# Shaping a nanobody against FliW

The site addressed here on FliW, a flagellar assembly protein from Gryllotalpicola, poses a problem of mixed chemistry. Leucine, valine and phenylalanine side chains offer a greasy surface, while an aspartate and an arginine bring opposite charges. A binder has to cover the nonpolar parts without stranding polar groups away from water.

The target sequence, possibly a single domain of the protein, is: MSATVELIAPLAGIPGTSYVIDEVDAGLFTLRSLSEPLRLFVVEGASLPTYQPELDDAQIAALGLTEPDDAELYVVVNPADGTPTLNLLAPIIVNRHSRRGAQLVLDASRWPLRASLDELLAS

The starting nanobody is: QVQLQESGGGLVQAGGSLRLSCTVSGRISSRSYVGWFRQAAGKGREFVAAMRWSSGSTYHTDSVKGRFTISKDSAKNTMYLQMNSLKPEDTAVYYCAHFLYLDRSTGEVLTLNWGQGTQVTVSS

This is the structural model for those sequences.
Amino acid sequence: MSATVELIAPLAGIPGTSYVIDEVDAGLFTLRSLSEPLRLFVVEGASLPTYQPELDDAQIAALGLTEPDDAELYVVVNPADGTPTLNLLAPIIVNRHSRRGAQLVLDASRWPLRASLDELLAS
Amino acid sequence: QVQLQESGGGLVQAGGSLRLSCTVSGRISSRSYVGWFRQAAGKGREFVAAMRWSSGSTYHTDSVKGRFTISKDSAKNTMYLQMNSLKPEDTAVYYCAHFLYLDRSTGEVLTLNWGQGTQVTVSS
């Protein structure tokens, strides 16, 4: 299933703001740029039950979120050499109604940039 | 971390058969696949065959379909690749891999771990 995402600002180092999110396996998605030949693997937050980050009021307002169920949460998979990791520090949050989104930097003392995939792989 | 150990490689004449084994240690997620990739000298890695571990569903690249069969023995936690009607073009290092996703159209793979590889050489 495919859905659009319009980011309020470009991802660092990547021009453009228009993307498509495609589910490629249960809980695993790609975020595909409409302006560059580029895609990222992202994991749906529902697949990570212990990952429940808090957004501040400014972040909530910027995305027009009015209740928790309005937000779709996606975590970027870092495809580093060897074992890939999850970027829990900077999730992509999408308003499910407007399809506007942003990559939001959270509290680094609480959320790592390079997390193990252990939670995703738990059955 | 899932650990993978290949065995069964060797030298075989064209038209012959060989069976590769991959012993898996550790817990394999219901979300993941275990399968075989190969890399011929001077070439990139290519997908051969895989199994979604939970369901047992199997997948093969077109060039080996009908000749190679992937299977598992759950009691031994071992996956097999039965290779029949081997051709010199099948010569490669064969790797067992544990992975989350393979894009069948581009060959892009999201790999969790690789085995060490086992050499298969098919003489003409």

All structures and changes in binding described here come from computation, not experiment. Residues are numbered sequentially along each chain, not by an antibody scheme. Each design is built on, and compared with, the template, meaning the best design so far.

## The polar contacts of the three loops

The first design changes R to Y at position 31 in CDR1 and D to Q at position 103 in CDR3. The binder's R31 hydrogen-bonds to the target's S47 and the backbone of A26 and L120, and also rests against L120. Its D103 forms a salt bridge with the target's R39. The pair is predicted to diminish binding sharply, and no reliable pose emerges. Tyrosine probably cannot reproduce arginine's spread of hydrogen bonds, and glutamine has no charge, so either could be responsible.

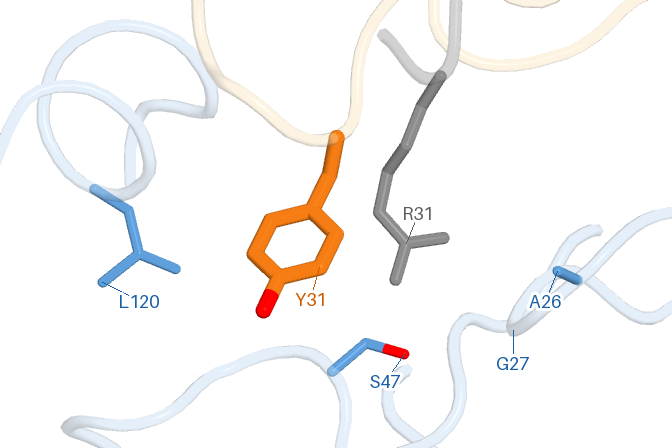
R to Y at position 31 near A26, S47 and L120, with the old side chain gray, the new one orange and target residues blue. Throughout, dashed lines are the polar contacts of just the one model drawn; the discussion ignores those that don't recur across predictions.

Next, the same contacts are tested with R to N at position 31 and D to S at position 103. The calculation strongly disfavors this design and cannot place it with confidence. Both replacements can hydrogen-bond, which suggests that polarity is not enough without reach or charge at one or both positions.

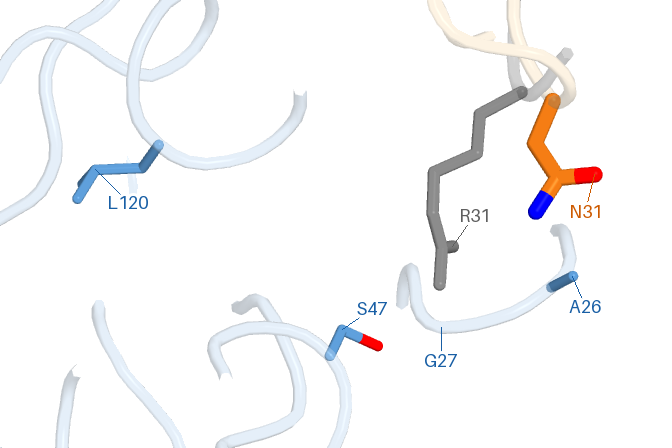
R to N at position 31, with the target's A26, S47 and L120.

Another design combines R to K at position 52 in CDR2 with T to W at position 106 in CDR3. R52 makes a salt bridge to the target's D25, while T106 only grazes the target's R39. The result is a large predicted loss, with the pose left uncertain. Lysine keeps the charge but lacks arginine's flat, forked tip, and tryptophan adds much bulk. Their effects cannot be separated.

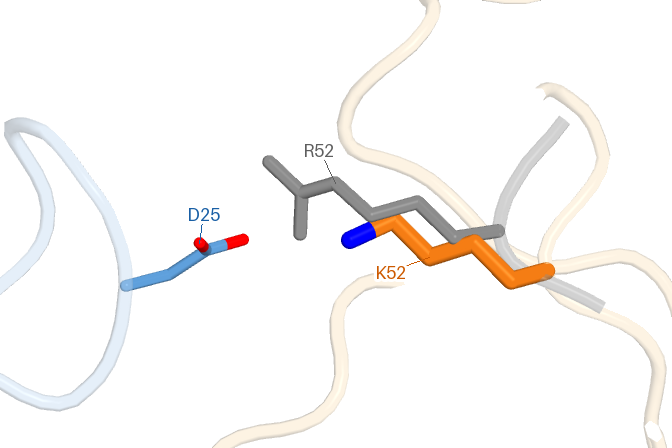
R to K at position 52, beside the target's D25.

## CDR3 and the nonpolar surface

The binder's L100 lightly touches the target's D25, L28, L120 and L121. Changing L to F at position 100 is expected to reduce affinity. No dependable pose is found, but a rigid ring may be too large for this space.

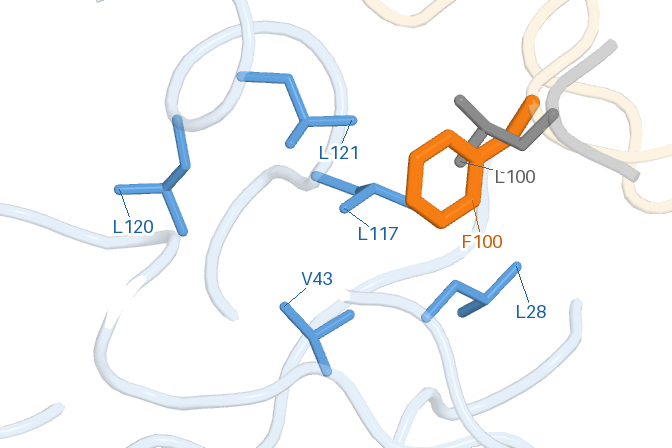
L to F at position 100, among the target's L28, L117, L120 and L121.

One residue along, Y to F at position 101 alters a ring that lies against the target's V24, L28 and F41. This mutation is predicted to boost binding greatly, and the design becomes the template. F101 keeps the packing on V24 and F41, though not on L28, and the binder's framework residue Q1 gains a hydrogen bond to the target's T83. The only chemical difference is the missing hydroxyl. It is probably costly to bury that polar group on so greasy a patch.

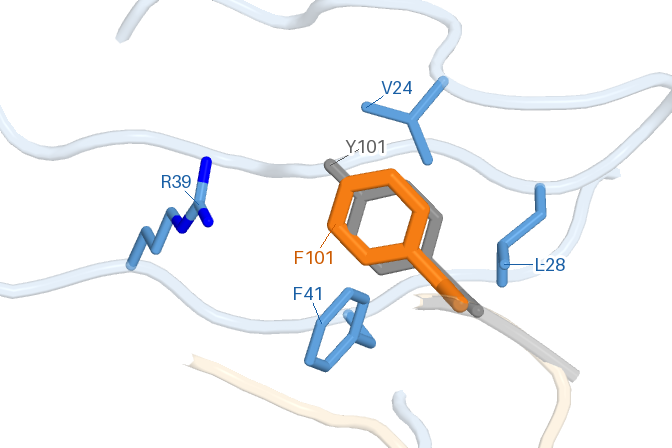
Y to F at position 101, with the target's V24, L28, R39 and F41.

## Around the target's charges and leucines

With F101 in place, a design pairs Y to R at position 33 with E to R at position 108. In this template, Y33 only brushes the target's D25, whereas E108 forms a salt bridge with the target's R39 and packs on F41. The modelled interface deteriorates severely, leaving no credible pose. Putting a positive charge opposite R39 is a plausible cause, although position 33 may contribute.

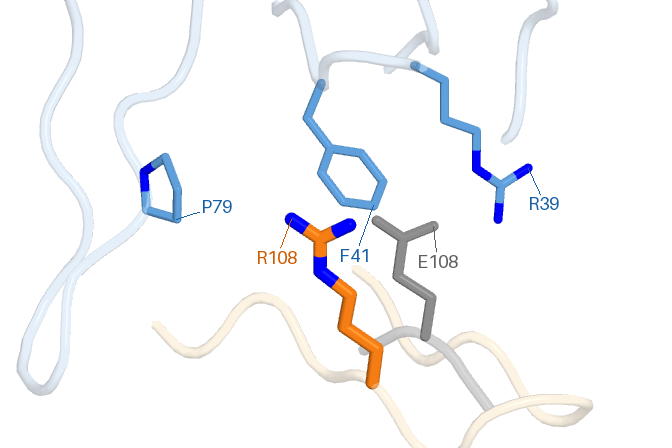
E to R at position 108, near the target's R39 and F41.

The single mutation E to P at position 108 replaces that same partner of R39 and F41. It brings a large predicted loss. P108 makes no lasting contact, and the pose shifts. The binder's Y33, F101 and L102 backbone now engage the target's D25, but F101 leaves V24 and F41, and Q1 loses T83. The glutamate seems to help hold CDR3 in place, and proline may also distort the loop.

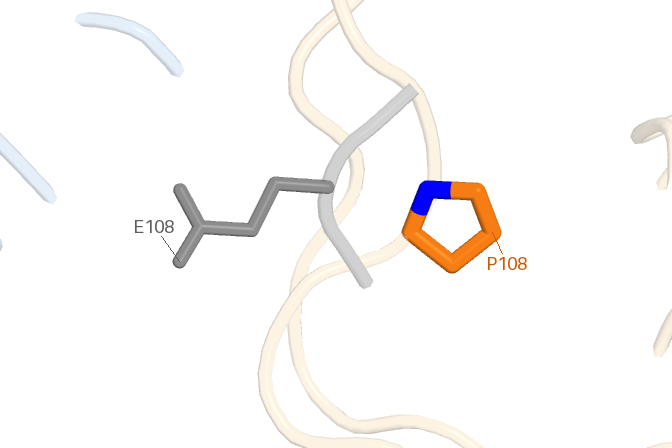
E to P at position 108, with the template overlaid on the variant's pose and no target residue near enough to draw.

With L to R at position 100, a charge replaces a leucine in light contact with the target's D25, L28, L117, L120 and L121. The design is heavily disfavored by the calculation, and its placement is unresolved. Although D25 is nearby, the surroundings are mostly leucines, which probably suit neither arginine's length nor its charge.

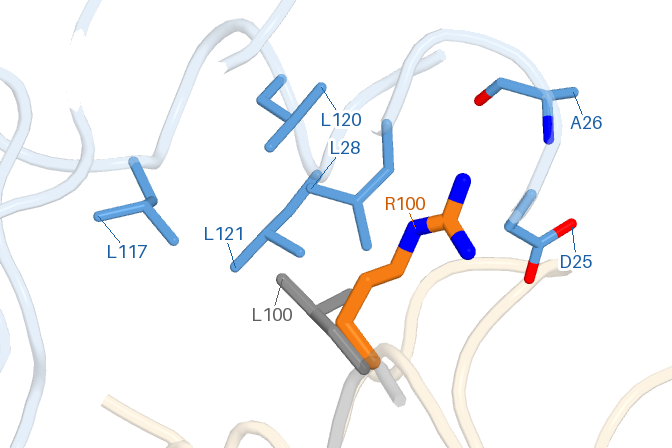
L to R at position 100, overlaid on the template's pose, with the target's D25, L28, L117, L120 and L121.

Changing T to Y at position 106 puts a ring where threonine skims the target's R39. Affinity is expected to fall steeply, and no trustworthy pose results. So slight an original contact does little to explain the loss.

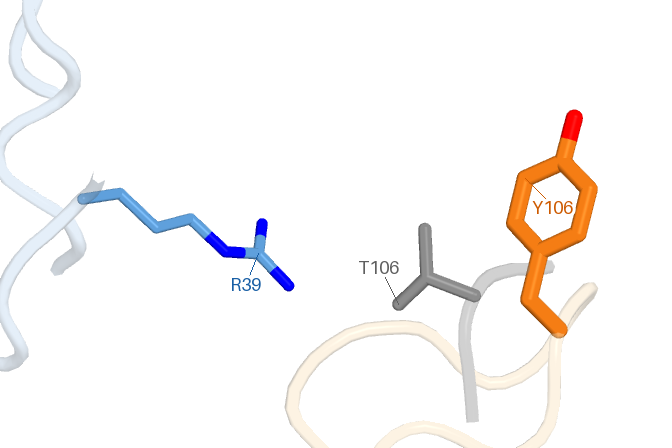
T to Y at position 106, overlaid on the template's pose, beside the target's R39.

## The edge of CDR1

Two neighbors change together, S to V at position 32 and Y to H at position 33. S32 has no stable contact with the target, and Y33 just reaches the target's D25. The modelled interface improves, and this design, which retains F101, becomes the template. V32 now grazes the target's L121, while H33 stays in faint contact with D25. Valine may suit a leucine neighbor better than serine does, or the smaller ring may fit more easily. These light contacts do not show which mutation matters.

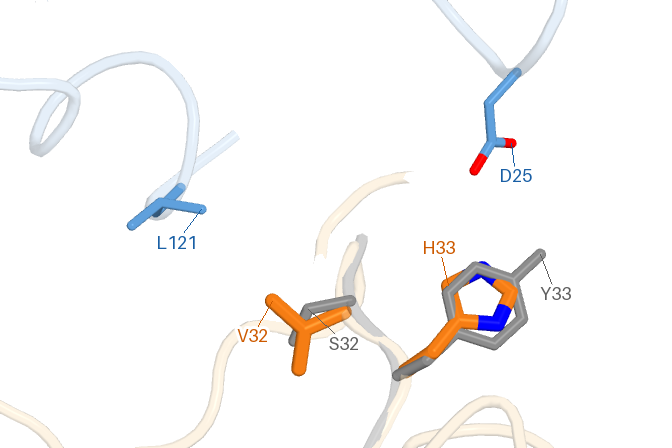
S to V at position 32 and Y to H at position 33, with the target's D25 and L121.

## Returning to CDR3 and the polar contacts

On this template, L to F at position 100 again replaces a leucine that loosely borders the target's D25 and its cluster of leucines. The mutation is predicted to diminish binding substantially. F100 does pack on the target's L28 and L120, but the binder's L110 loses its hold on L28. The ring appears to crowd out a neighbor, so a new contact need not be a net gain.

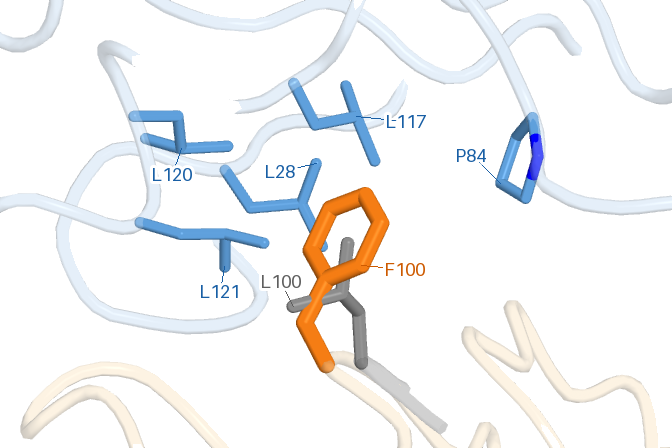
L to F at position 100, with the target's L28, P84, L117, L120 and L121.

T to Y at position 106 also returns, with the threonine still at the fringe of the target's R39. The calculation disfavors it by a wide margin. Y106 finds no steady partner, and the binder's D103 stops packing on R39. A bulky residue here may disturb the loop that presents the acidic side chains.

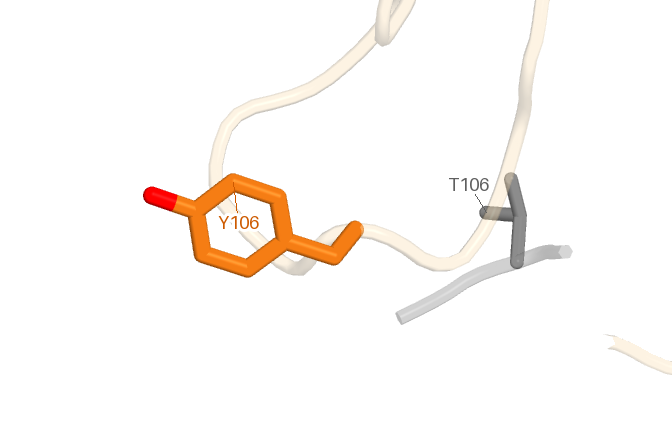
T to Y at position 106, with the template overlaid on the variant's pose and no target residue within drawing range.

A further design takes H to K at position 33 and D to Y at position 103. H33 barely meets the target's D25, while D103 both packs and forms a salt bridge with the target's R39. A major predicted loss follows, with no convincing pose. As in the earlier designs that remove D103, the broken salt bridge is a suspect, but a second mutation clouds the reading.

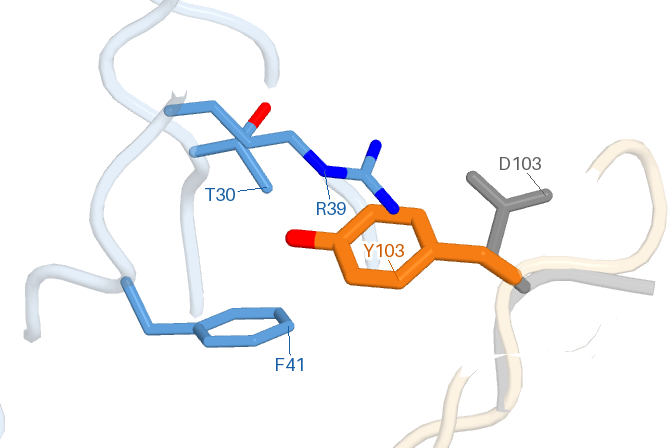
D to Y at position 103, overlaid on the template's pose, near the target's T30, R39 and F41.

E to W at position 108 puts a large aromatic in place of the glutamate that touches the target's R39 and F41. The modelled interface deteriorates badly, and the binder cannot be positioned reliably. Tryptophan might seem a match for F41, but like arginine and proline it gives up the negative charge, the likely common problem.

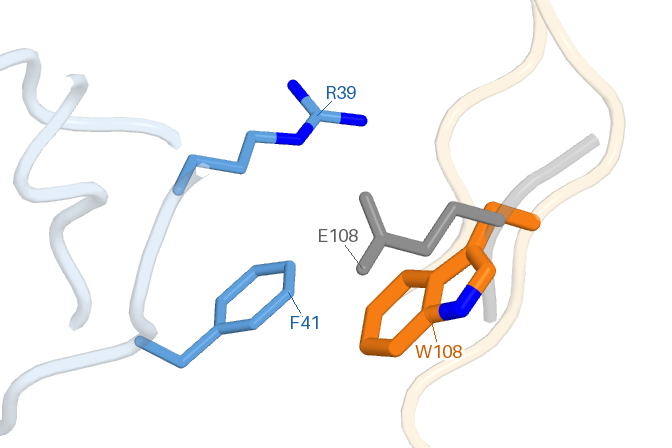
E to W at position 108, beside the target's R39 and F41.

R to K at position 31 is combined with R to Q at position 52. Here R31 packs on the target's L120 and hydrogen-bonds to S47, S123 and the backbone of A26 and L120. R52 pairs with the target's D25. The change is expected to reduce affinity greatly. K31 keeps only the packing on L120, Q52 has no persistent contact, and the binder's L112 loses a backbone hydrogen bond to the target's T83. Lysine seems to mimic arginine's stalk but not its hydrogen-bonding head, though the lost salt bridge may matter as much.

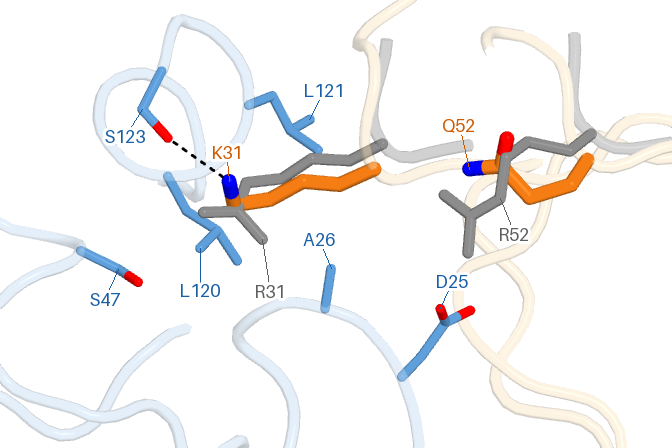
R to K at position 31 and R to Q at position 52, with the target's D25, A26, S47, L120 and S123.

## The whole interface

The best design carries S to V at position 32, Y to H at position 33 and Y to F at position 101. It is predicted to bind far better than the starting nanobody, with moderate confidence in the modelled interface.

Its sequence is: QVQLQESGGGLVQAGGSLRLSCTVSGRISSRVHVGWFRQAAGKGREFVAAMRWSSGSTYHTDSVKGRFTISKDSAKNTMYLQMNSLKPEDTAVYYCAHFLFLDRSTGEVLTLNWGQGTQVTVSS

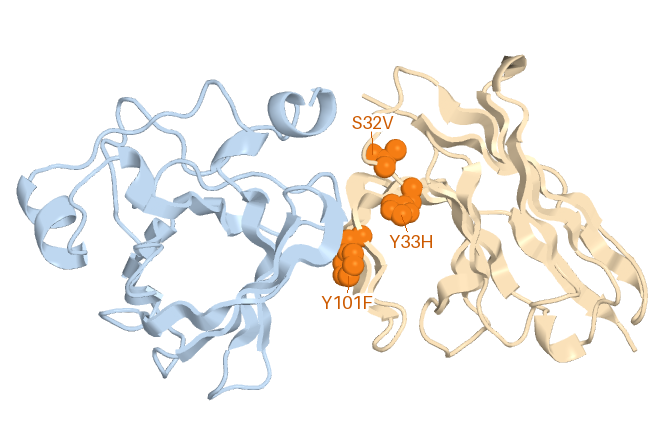
The final complex, with FliW pale blue, the nanobody pale orange and the side chains that differ from the start as orange spheres.

The predictions favor a nonpolar CDR3 surface flanked by matched charges. Phenylalanine at binder position 101 covers the target's V24 and F41. The binder's L110 and L112, never varied, cover the target's L28, F41, P84 and L121, with S29 also resting on L121. Acidic side chains at 103 and 108 meet the target's R39, arginine at 52 meets its D25, and arginine at 31 reaches its S47, S123 and exposed backbone. The case for the acid at 108 is the most direct, since the other charged residues change only in paired mutations. Valine at 32 and histidine at 33 are favored as a pair.

The predictions argue against a hydroxyl on the ring at 101, side chains larger than leucine at 100, aromatic bulk at 106, and giving up the charged contacts, even in exchange for other polar residues.